# Substitutions in an antibody Fv against an ascorbate-specific phosphotransferase IIB component

The binder covered a patch of the ascorbate-specific phosphotransferase enzyme IIB component from Bacillota made up of the N-terminal tail, the end of a helix with its following loop, and the C-terminal helix. All structures and binding outcomes here were computed, not measured.

Target: MANKRLTVLTVCGAGVGSSLMVKMNAEDILSKLGIKAKIINSDVTSAKGNTADILVTTMDIYKLIKDINVKQVVILDNPVSAKELEEKLIPAYEKALC

Starting Fv: VH: QVQLVQSGAEVKKPGESVKVSCKASGYTFTDDNMHWVRQAPGQGLEWMGWINPKRGYTQYNEKFKGRVTITADKSTSTAYMELSSLRSEDTAVYYCARVDDDDDYWGQGTTVTVSS VL: DIQMTQSPSSLSASVGDRVTITCKASQNVVSFLAWYQQKPGKAPKLLISSASTLASGVPSRFSGSGSGTDFTLTISSLQPEDFATYFCQQNRRGLYTFGQGTKVEIK

Backbone model:
């Protein structure tokens, strides 16, 4: 019934549009597993102002925020792929829980 | 504050169905999953399933698959658990529960007695 | 299916004793492990989430440890109000399983 509620930060593009889509996909993936997480979408400029356990991003954006303080980083090749997100987010979430 | 109020005790015969309600108040009903857990007299806890009221997703204990249905009505902030094809071993107290990461809230329990 | 086995099934202890209860999962549950306390006639109460995180309002004499398959609940100095049955529960990947419970009796 209970597990620690982690925070996931999505920053997948210069603006917030792509990050919002990734947030919505992450919410759906985790809710199907009964996991309630706090998911924050952000633009690259605001990313470091957020506290998070997991960063979900793309490589080009990650290069701009490499020093962000998170437990796990998920790098997506295709941010609109829910399948890629599921394959990478779930193991990262489990590692961050430890 | 947070309250989970369950429907009253039920006496059933084998083969019948029971539907227990759980009305939530004091929080946003769609923010958390609602669980159903039962406890037979003198026995341990047995998880039956959960529902995500926001998205409608459910998961069930395989032991009850085919006999249990969990639903939620967002307009009344009420969850339901229906158990069909009742047997005497289904005699138990049935709880609804909302569990957060640092706190939990349980209904008062609903006693269901199945006897011939 | 993941099965959870607690040891011991029951124990008697005196006030002030250190009590240790173990829980073993049949498969890796990472840290998706909770501990509950239940007193007679009452609903269960959450003590620990995610193997080691103390729930709100729970006394610091309770602690949890472990990961993977082997987990421990420790009560560092047993108090009279700790007379209860304790359950572990795994919750990995949206499926939930309780252990059979451990009854702690005050001697």
């Amino acid at each position: 019934m209970a597990n620690k509620r982690l925070t996931v930060l999505t920053v997948c593009g210069a603006g917030v549009g792509s990050s919002l889509m990734v947030k919505m996909n992450a919410e759906d993936i985790l809710s199907k597993l009964g996991i309630k997480a706090k998911i924050i979408n952000s633009d690259v400029t605001s990313a470091k102002g957020n506290t998070a356990d997991i960063l979900v991003t793309t490589m080009d954006i990650y290069k701009l925020i490499k020093d962000i303080n998170v437990k796990q980083v998920v790098i997506l090749d295709n941010p609109v792929s829910a399948k890629e997100l599921e394959e990478k987010l779930i193991p990262a979430y489990e590692k961050a829980l430890c | 504050q947070v309250q989970l109020v369950q429907s009253g005790a039920e006496v059933k015969k084998p083969g019948e169905s029971v539907k227990v309600s759980c009305k939530a108040s004091g929080y946003t009903f769609t923010d958390d999953n609602m669980h159903w857990v039962r406890q037979a007299p003198g026995q341990g806890l047995e998880w039956m399933g959960w529902i995500n009221p926001k998205r409608g997703y459910t998961q069930y204990n395989e032991k009850f698959k085919g006999r249990v249905t969990i639903t939620a009505d967002k307009s009344t902030s009420t969850a339901y658990m229906e158990l069909s094809s009742l047997r005497s071993e289904d005699t138990a107290v049935y709880y609804c529960a909302r569990v957060d990461d640092d706190d939990d809230y349980w209904g008062q329990g609903t006693t269901v007695t199945v006897s011939s | 299916d993941i099965q959870m086995t607690q040891s011991p099934s029951s124990l008697s202890a005196s006030v002030g004793d250190r009590v240790t209860i173990t829980c073993k999962a049949s498969q890796n549950v990472v840290s998706f492990l909770a501990w509950y306390q239940q007193k007679p006639g009452k609903a269960p109460k959450l003590l620990i989430s995610s193997a080691s995180t103390l729930a709100s309002g729970v006394p610091s004499r309770f602690s949890g440890s472990g990961s993977g398959t082997d987990f421990t609940l420790t009560i560092s100095s047993l108090q009279p109000e700790d007379f209860a049955t304790y359950f572990c529960q795994q919750n990995r990947r949206g499926l939930y399983t309780f252990g059979q419970g451990t009854k702690v009796e005050i001697k």

HC and LC mark the binder's heavy and light chains, each numbered sequentially, and residues without a chain label belong to the target. At the start, both chains surrounded M1 and A2, HC loops met D28 through K36, and LC loops reached E94 and L97. Each variant was built on the parent sequence, the best design up to that point.

Variant 1. Consider HC Y57T, HC D101Q and LC S50Q, which together worsened predicted binding. The pose changed. HC T57 lost the tyrosine's hydrogen bond to D28 and its packing along the helix, HC Q101 moved from K4 and R5 to G34 through K36, and LC Q50 lost a hydrogen bond to the K4 backbone. The parent sequence stayed.

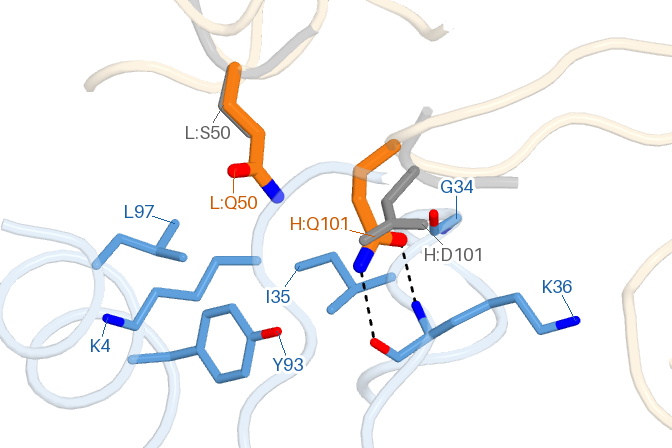
HC D101Q and LC S50Q near target K4, K36 and L97, with the old binder laid onto the new pose (old side chains gray, new orange, target blue). Throughout, dashed lines are the polar contacts of just the one model drawn; only those that persist from model to model count as bonds in the text.

Variant 2. With HC H35Y, LC Q89I and LC N91L, the Fv was predicted to bind about as strongly as before. The original residues had touched M1 or hydrogen-bonded to the A2 backbone, while their replacements made no steady contact. The contacts did not explain why this cost so little, and the substitutions were not kept.

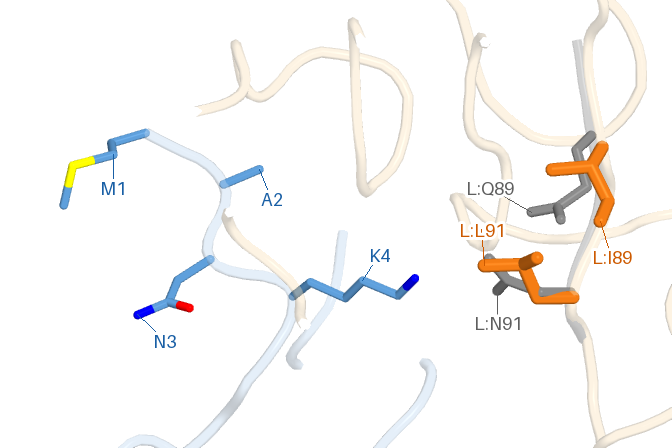
LC N91L and LC Q89I beside target M1 through K4.

Variant 3. HC D32E, LC V30N and LC R93F gave a likely poorer binder in the model and were dropped. HC E32 switched its salt bridge from K36 to R5, and LC N30 hydrogen-bonded to E94. LC F93 lost the arginine's salt bridge to E94, and neighboring LC G94 lost its backbone bond to L33. An aromatic ring may have suited this acidic spot less than a positive charge.

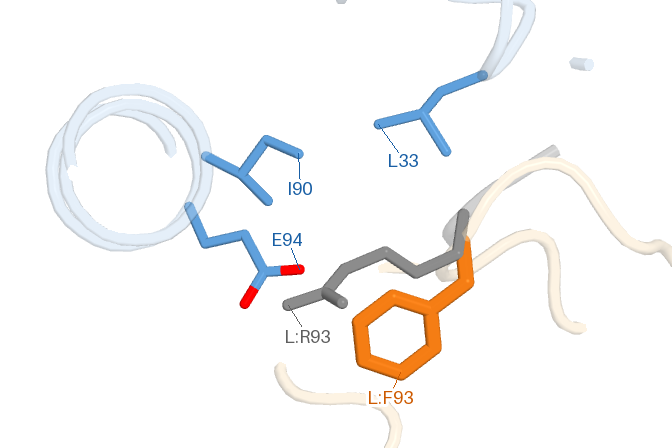
LC R93F with target L33, I90 and E94.

Variant 4. For HC R55K, HC D100E and LC Y96I, the model returned improved binding. In CDR-H2, HC K55 kept the salt bridge to D28, gave up the one to E27 and rested against S31. HC E100 made no steady contact. LC I96 still packed against M1, and LC N91 gained a hydrogen bond to the M1 backbone, perhaps because the smaller isoleucine let the tail settle. All three entered the parent sequence.

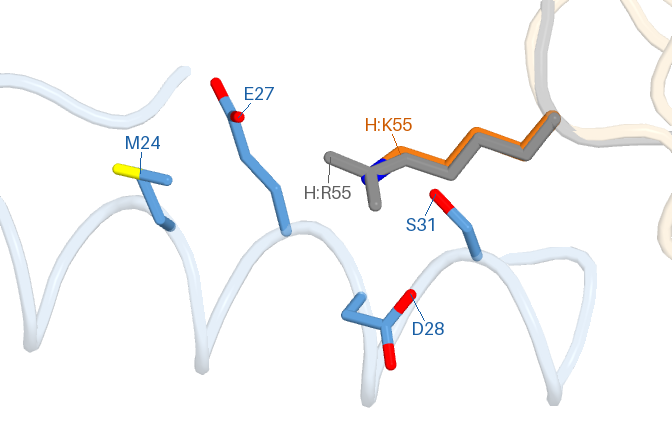
HC R55K with target E27, D28 and S31.

Variant 5. In silico, HC D32Y, HC N52D and LC G94R raised affinity, and they were carried forward. HC N52 had only grazed S31, but the aspartate hydrogen-bonded to it and formed a salt bridge with K36. HC Y32 gave up the old bridge to K36 and lay against R5, so each basic target residue had its own partner, a plausible source of the gain. LC R94 traded a backbone bond to L33 for packing against it.

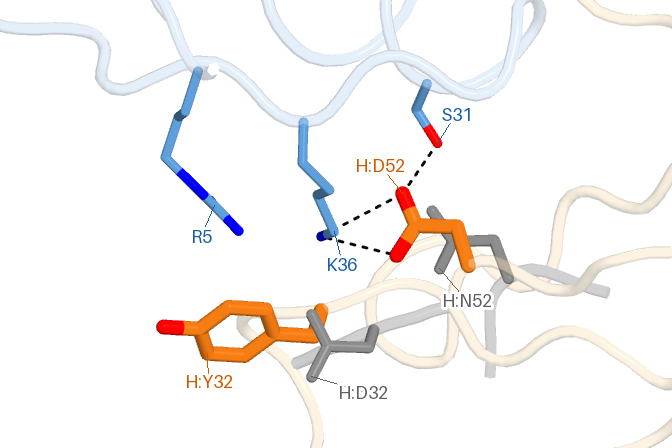
HC N52D and HC D32Y with target R5, S31 and K36.

Variant 6. Next came HC E100P, HC D101V and LC R94A, which weakened modelled binding and were set aside. HC E100 had by now formed a salt bridge with R5, which proline could not keep. HC Y32 also left R5, and HC V99 left A2. HC V101 and LC A94 retained their predecessors' contacts, so the proline's effect on CDR-H3 was a possible cause.

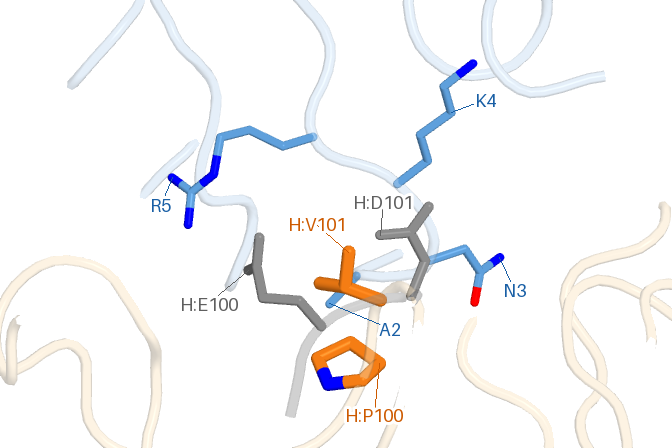
HC D101V and HC E100P along target A2 through R5.

Variant 7. Given HC Y32D, LC R92K and LC R94G, the Fv was expected to bind less strongly. HC D32 formed a salt bridge with R5, but HC E100 lost its own. LC G94 regained the backbone bond to L33, while LC K92 lost the arginine's salt bridge to E94. With one bridge merely exchanged and another gone, net charge pairing probably suffered. The parent sequence stood.

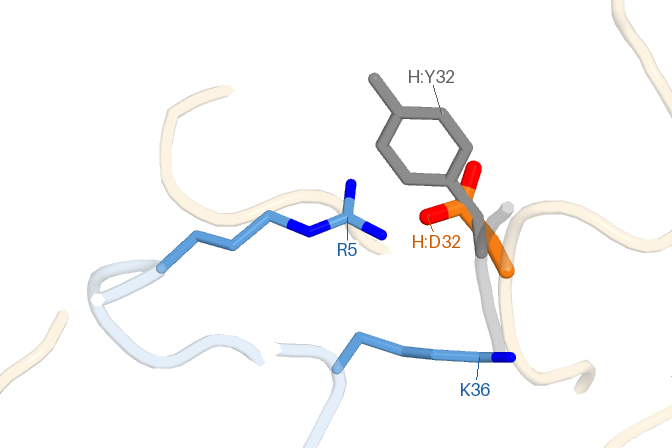
HC Y32D with target R5 and K36.

Variant 8. HC W50Y, LC S49A and LC I96P made a likely weaker binder by prediction, and none was retained. HC W50 had spanned K32, L33 and G34, whereas tyrosine covered only G34, though it hydrogen-bonded to the target backbone. LC P96 lost contact with M1, and LC A49 remained marginal. The new hydrogen bonds apparently did not repay the lost packing.

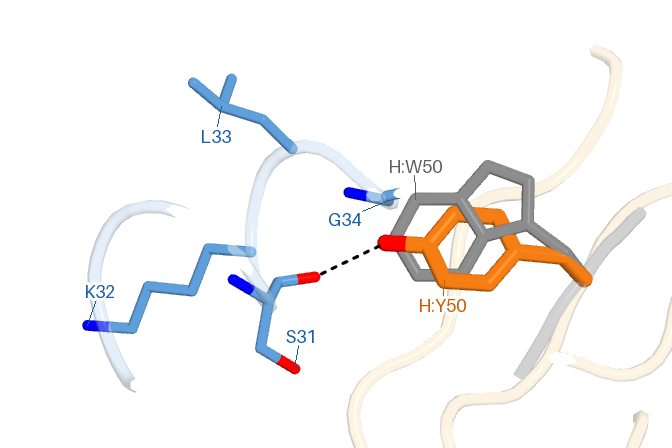
HC W50Y against target S31 through G34.

Variant 9. The model's verdict on HC K55N, LC F32Y and LC R93Y was greatly impaired binding. HC N55 hydrogen-bonded to S31 but lost the salt bridge to D28, and LC Y93 lost the one to E94. LC Y32 packed much as phenylalanine had. Removing positive charge opposite both acidic sites may explain the drop, and the variant was discarded.

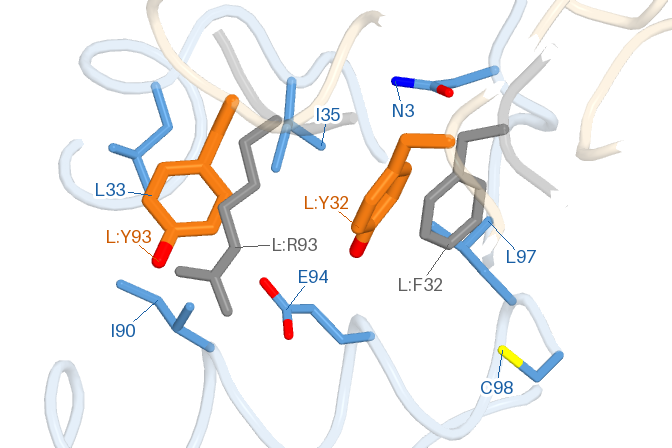
LC F32Y and LC R93Y near target L33, E94 and L97.

Variant 10. Computationally, HC D52V, HC D101S and LC V30A lowered affinity sharply, leaving the parent sequence in place. HC V52 could neither hydrogen-bond to S31 nor pair with K36. HC S101 still touched K4 but lost the backbone bond to N3, and LC A30 stayed peripheral. Losing both aspartates beside basic target residues probably mattered most.

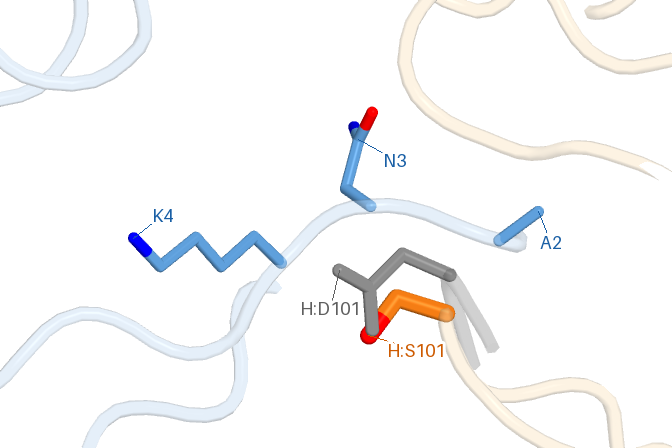
HC D101S with target A2, N3 and K4.

Variant 11. Take HC N33R, HC A97F and LC N91G, which made predicted binding far worse and were not adopted. No reliable pose emerged, so new contacts could not be read. HC N33 had bonded to the G34 backbone and LC N91 to M1 and N3, while HC A97 had no steady contact. An arginine beside K36 may have been repelled.

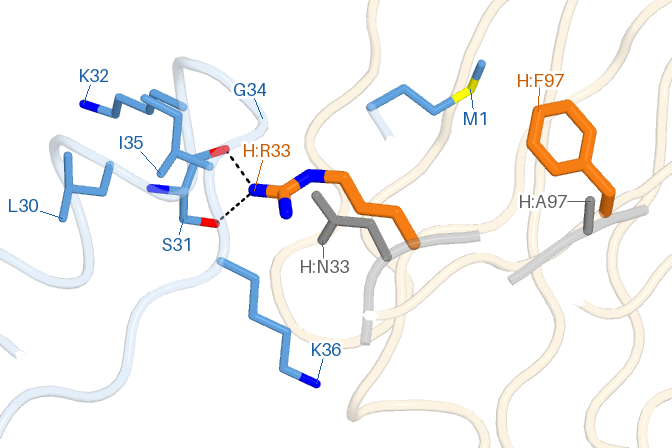
HC N33R and HC A97F near target M1, G34 and K36.

Variant 12. Carrying HC W50L, HC Y57D and LC Q89P, the Fv was predicted to bind far less strongly, and the model could not place it with confidence. The substitutions removed the rings covering D28 through G34, along with a glutamine touching M1. Aspartate near D28 could also have been repulsive. The parent sequence was unchanged.

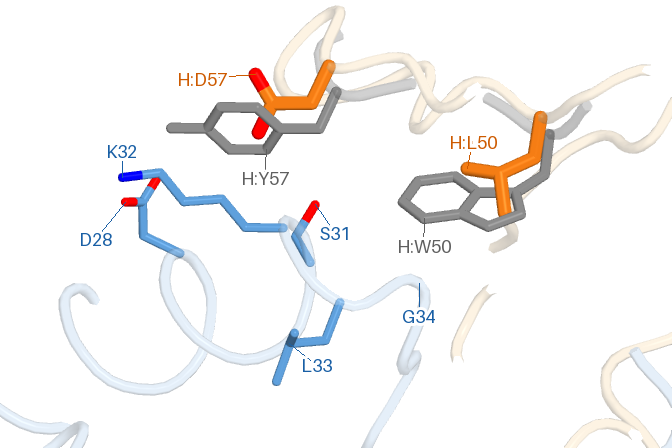
HC Y57D and HC W50L near target D28, K32 and G34, with the variant laid onto the earlier design's pose.

Variant 13. HC N33D, HC E100D and LC V30K yielded a much poorer predicted binder with no dependable pose, and were abandoned. Aspartate lacks the amide with which HC N33 could donate a hydrogen bond to the G34 backbone, and the shorter HC D100 might not have reached R5. LC V30 had only brushed C98.

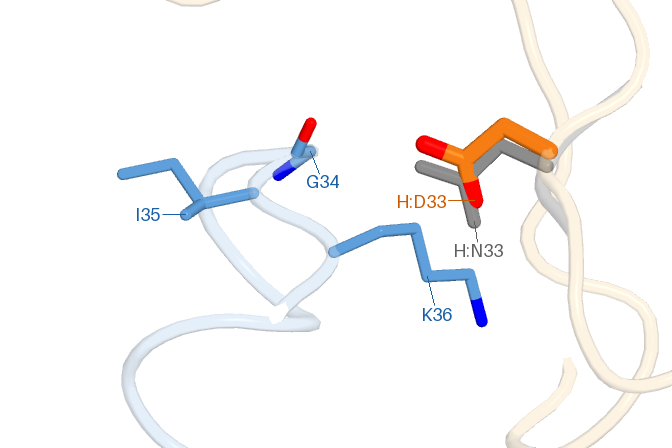
HC N33D with target G34, I35 and K36.

Variant 14. For LC S31I, LC R93K and LC R94K, the prediction was stronger binding, and all three joined the parent sequence. In CDR-L1, LC I31 packed against C98 where serine had made no steady contact, and LC F32 reached C98 too. LC K93 lost the salt bridge to E94, and LC K94 only skimmed L33. New nonpolar packing, with the positive charges preserved, may have outweighed those losses.

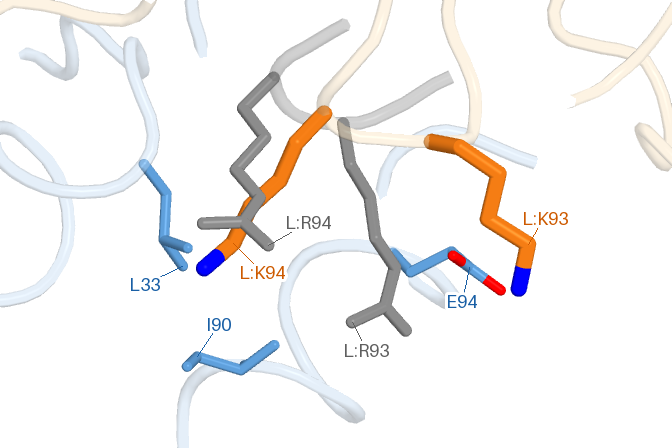
LC R94K and LC R93K near target L33, I90 and E94.

Variant 15. In silico, HC Y32F, HC N33L and HC Y57F reduced affinity, so they were left out. All three still packed against the target, but HC L33 lost the hydrogen bond to G34 and HC F57 the one to D28. HC F32 stayed on R5, although HC E100 lost its salt bridge there. The polar groups seemed to contribute more than shape alone could.

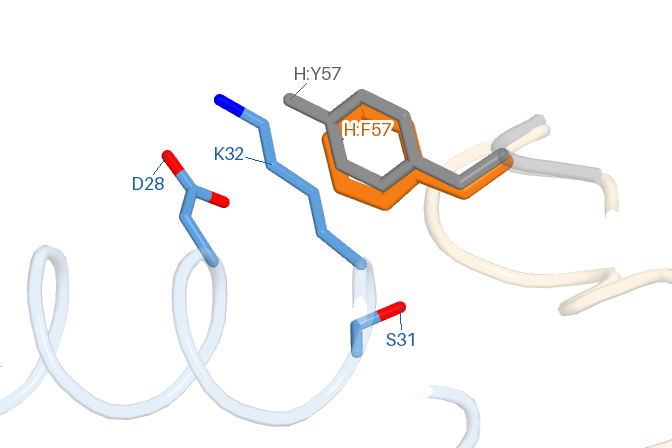
HC Y57F with target D28, S31 and K32.

The best design was variant 14, predicted to bind far better than the starting Fv and with a confidently modelled interface. It carried HC D32Y, N52D, R55K and D100E, plus LC S31I, R93K, G94K and Y96I.

Final Fv: VH: QVQLVQSGAEVKKPGESVKVSCKASGYTFTDYNMHWVRQAPGQGLEWMGWIDPKKGYTQYNEKFKGRVTITADKSTSTAYMELSSLRSEDTAVYYCARVEDDDDYWGQGTTVTVSS VL: DIQMTQSPSSLSASVGDRVTITCKASQNVVIFLAWYQQKPGKAPKLLISSASTLASGVPSRFSGSGSGTDFTLTISSLQPEDFATYFCQQNRKKLITFGQGTKVEIK

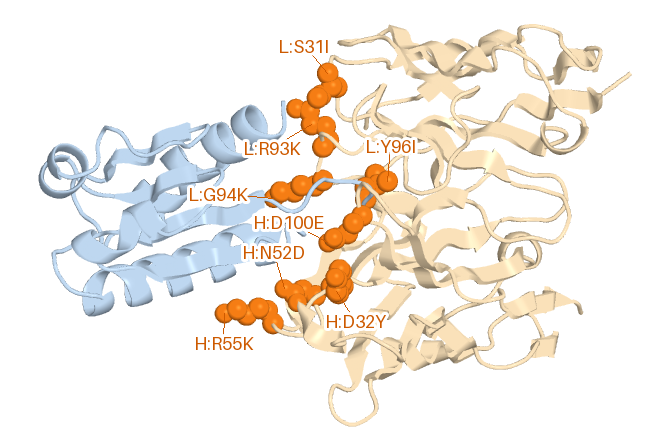
The final complex, with the target pale blue, the binder pale orange and side chains that differ from the start as orange spheres.

Since substitutions came in groups, the preferences at single positions remained inferences. The predictions favored charge matching: acids at HC 52 and HC 100 for K36 and R5, and bases at HC 54, HC 55 and LC 92 for E27, D28 and E94. They favored HC W50 and HC Y57 over the helix end, HC Y32 against R5, and hydrogen bonds from HC N33 to G34 and from HC D101 to N3. Nonpolar side chains suited the termini, with HC V99 and LC I96 at M1, and LC I31 and LC F32 at C98.

The predictions argued against smaller side chains at HC 50 or HC 57, replacing HC N33, and neutral residues at HC 52 or HC 101. They also disfavored proline at HC 100 or LC 96 and aromatics at LC 93, where a positive side chain fared better even without a salt bridge.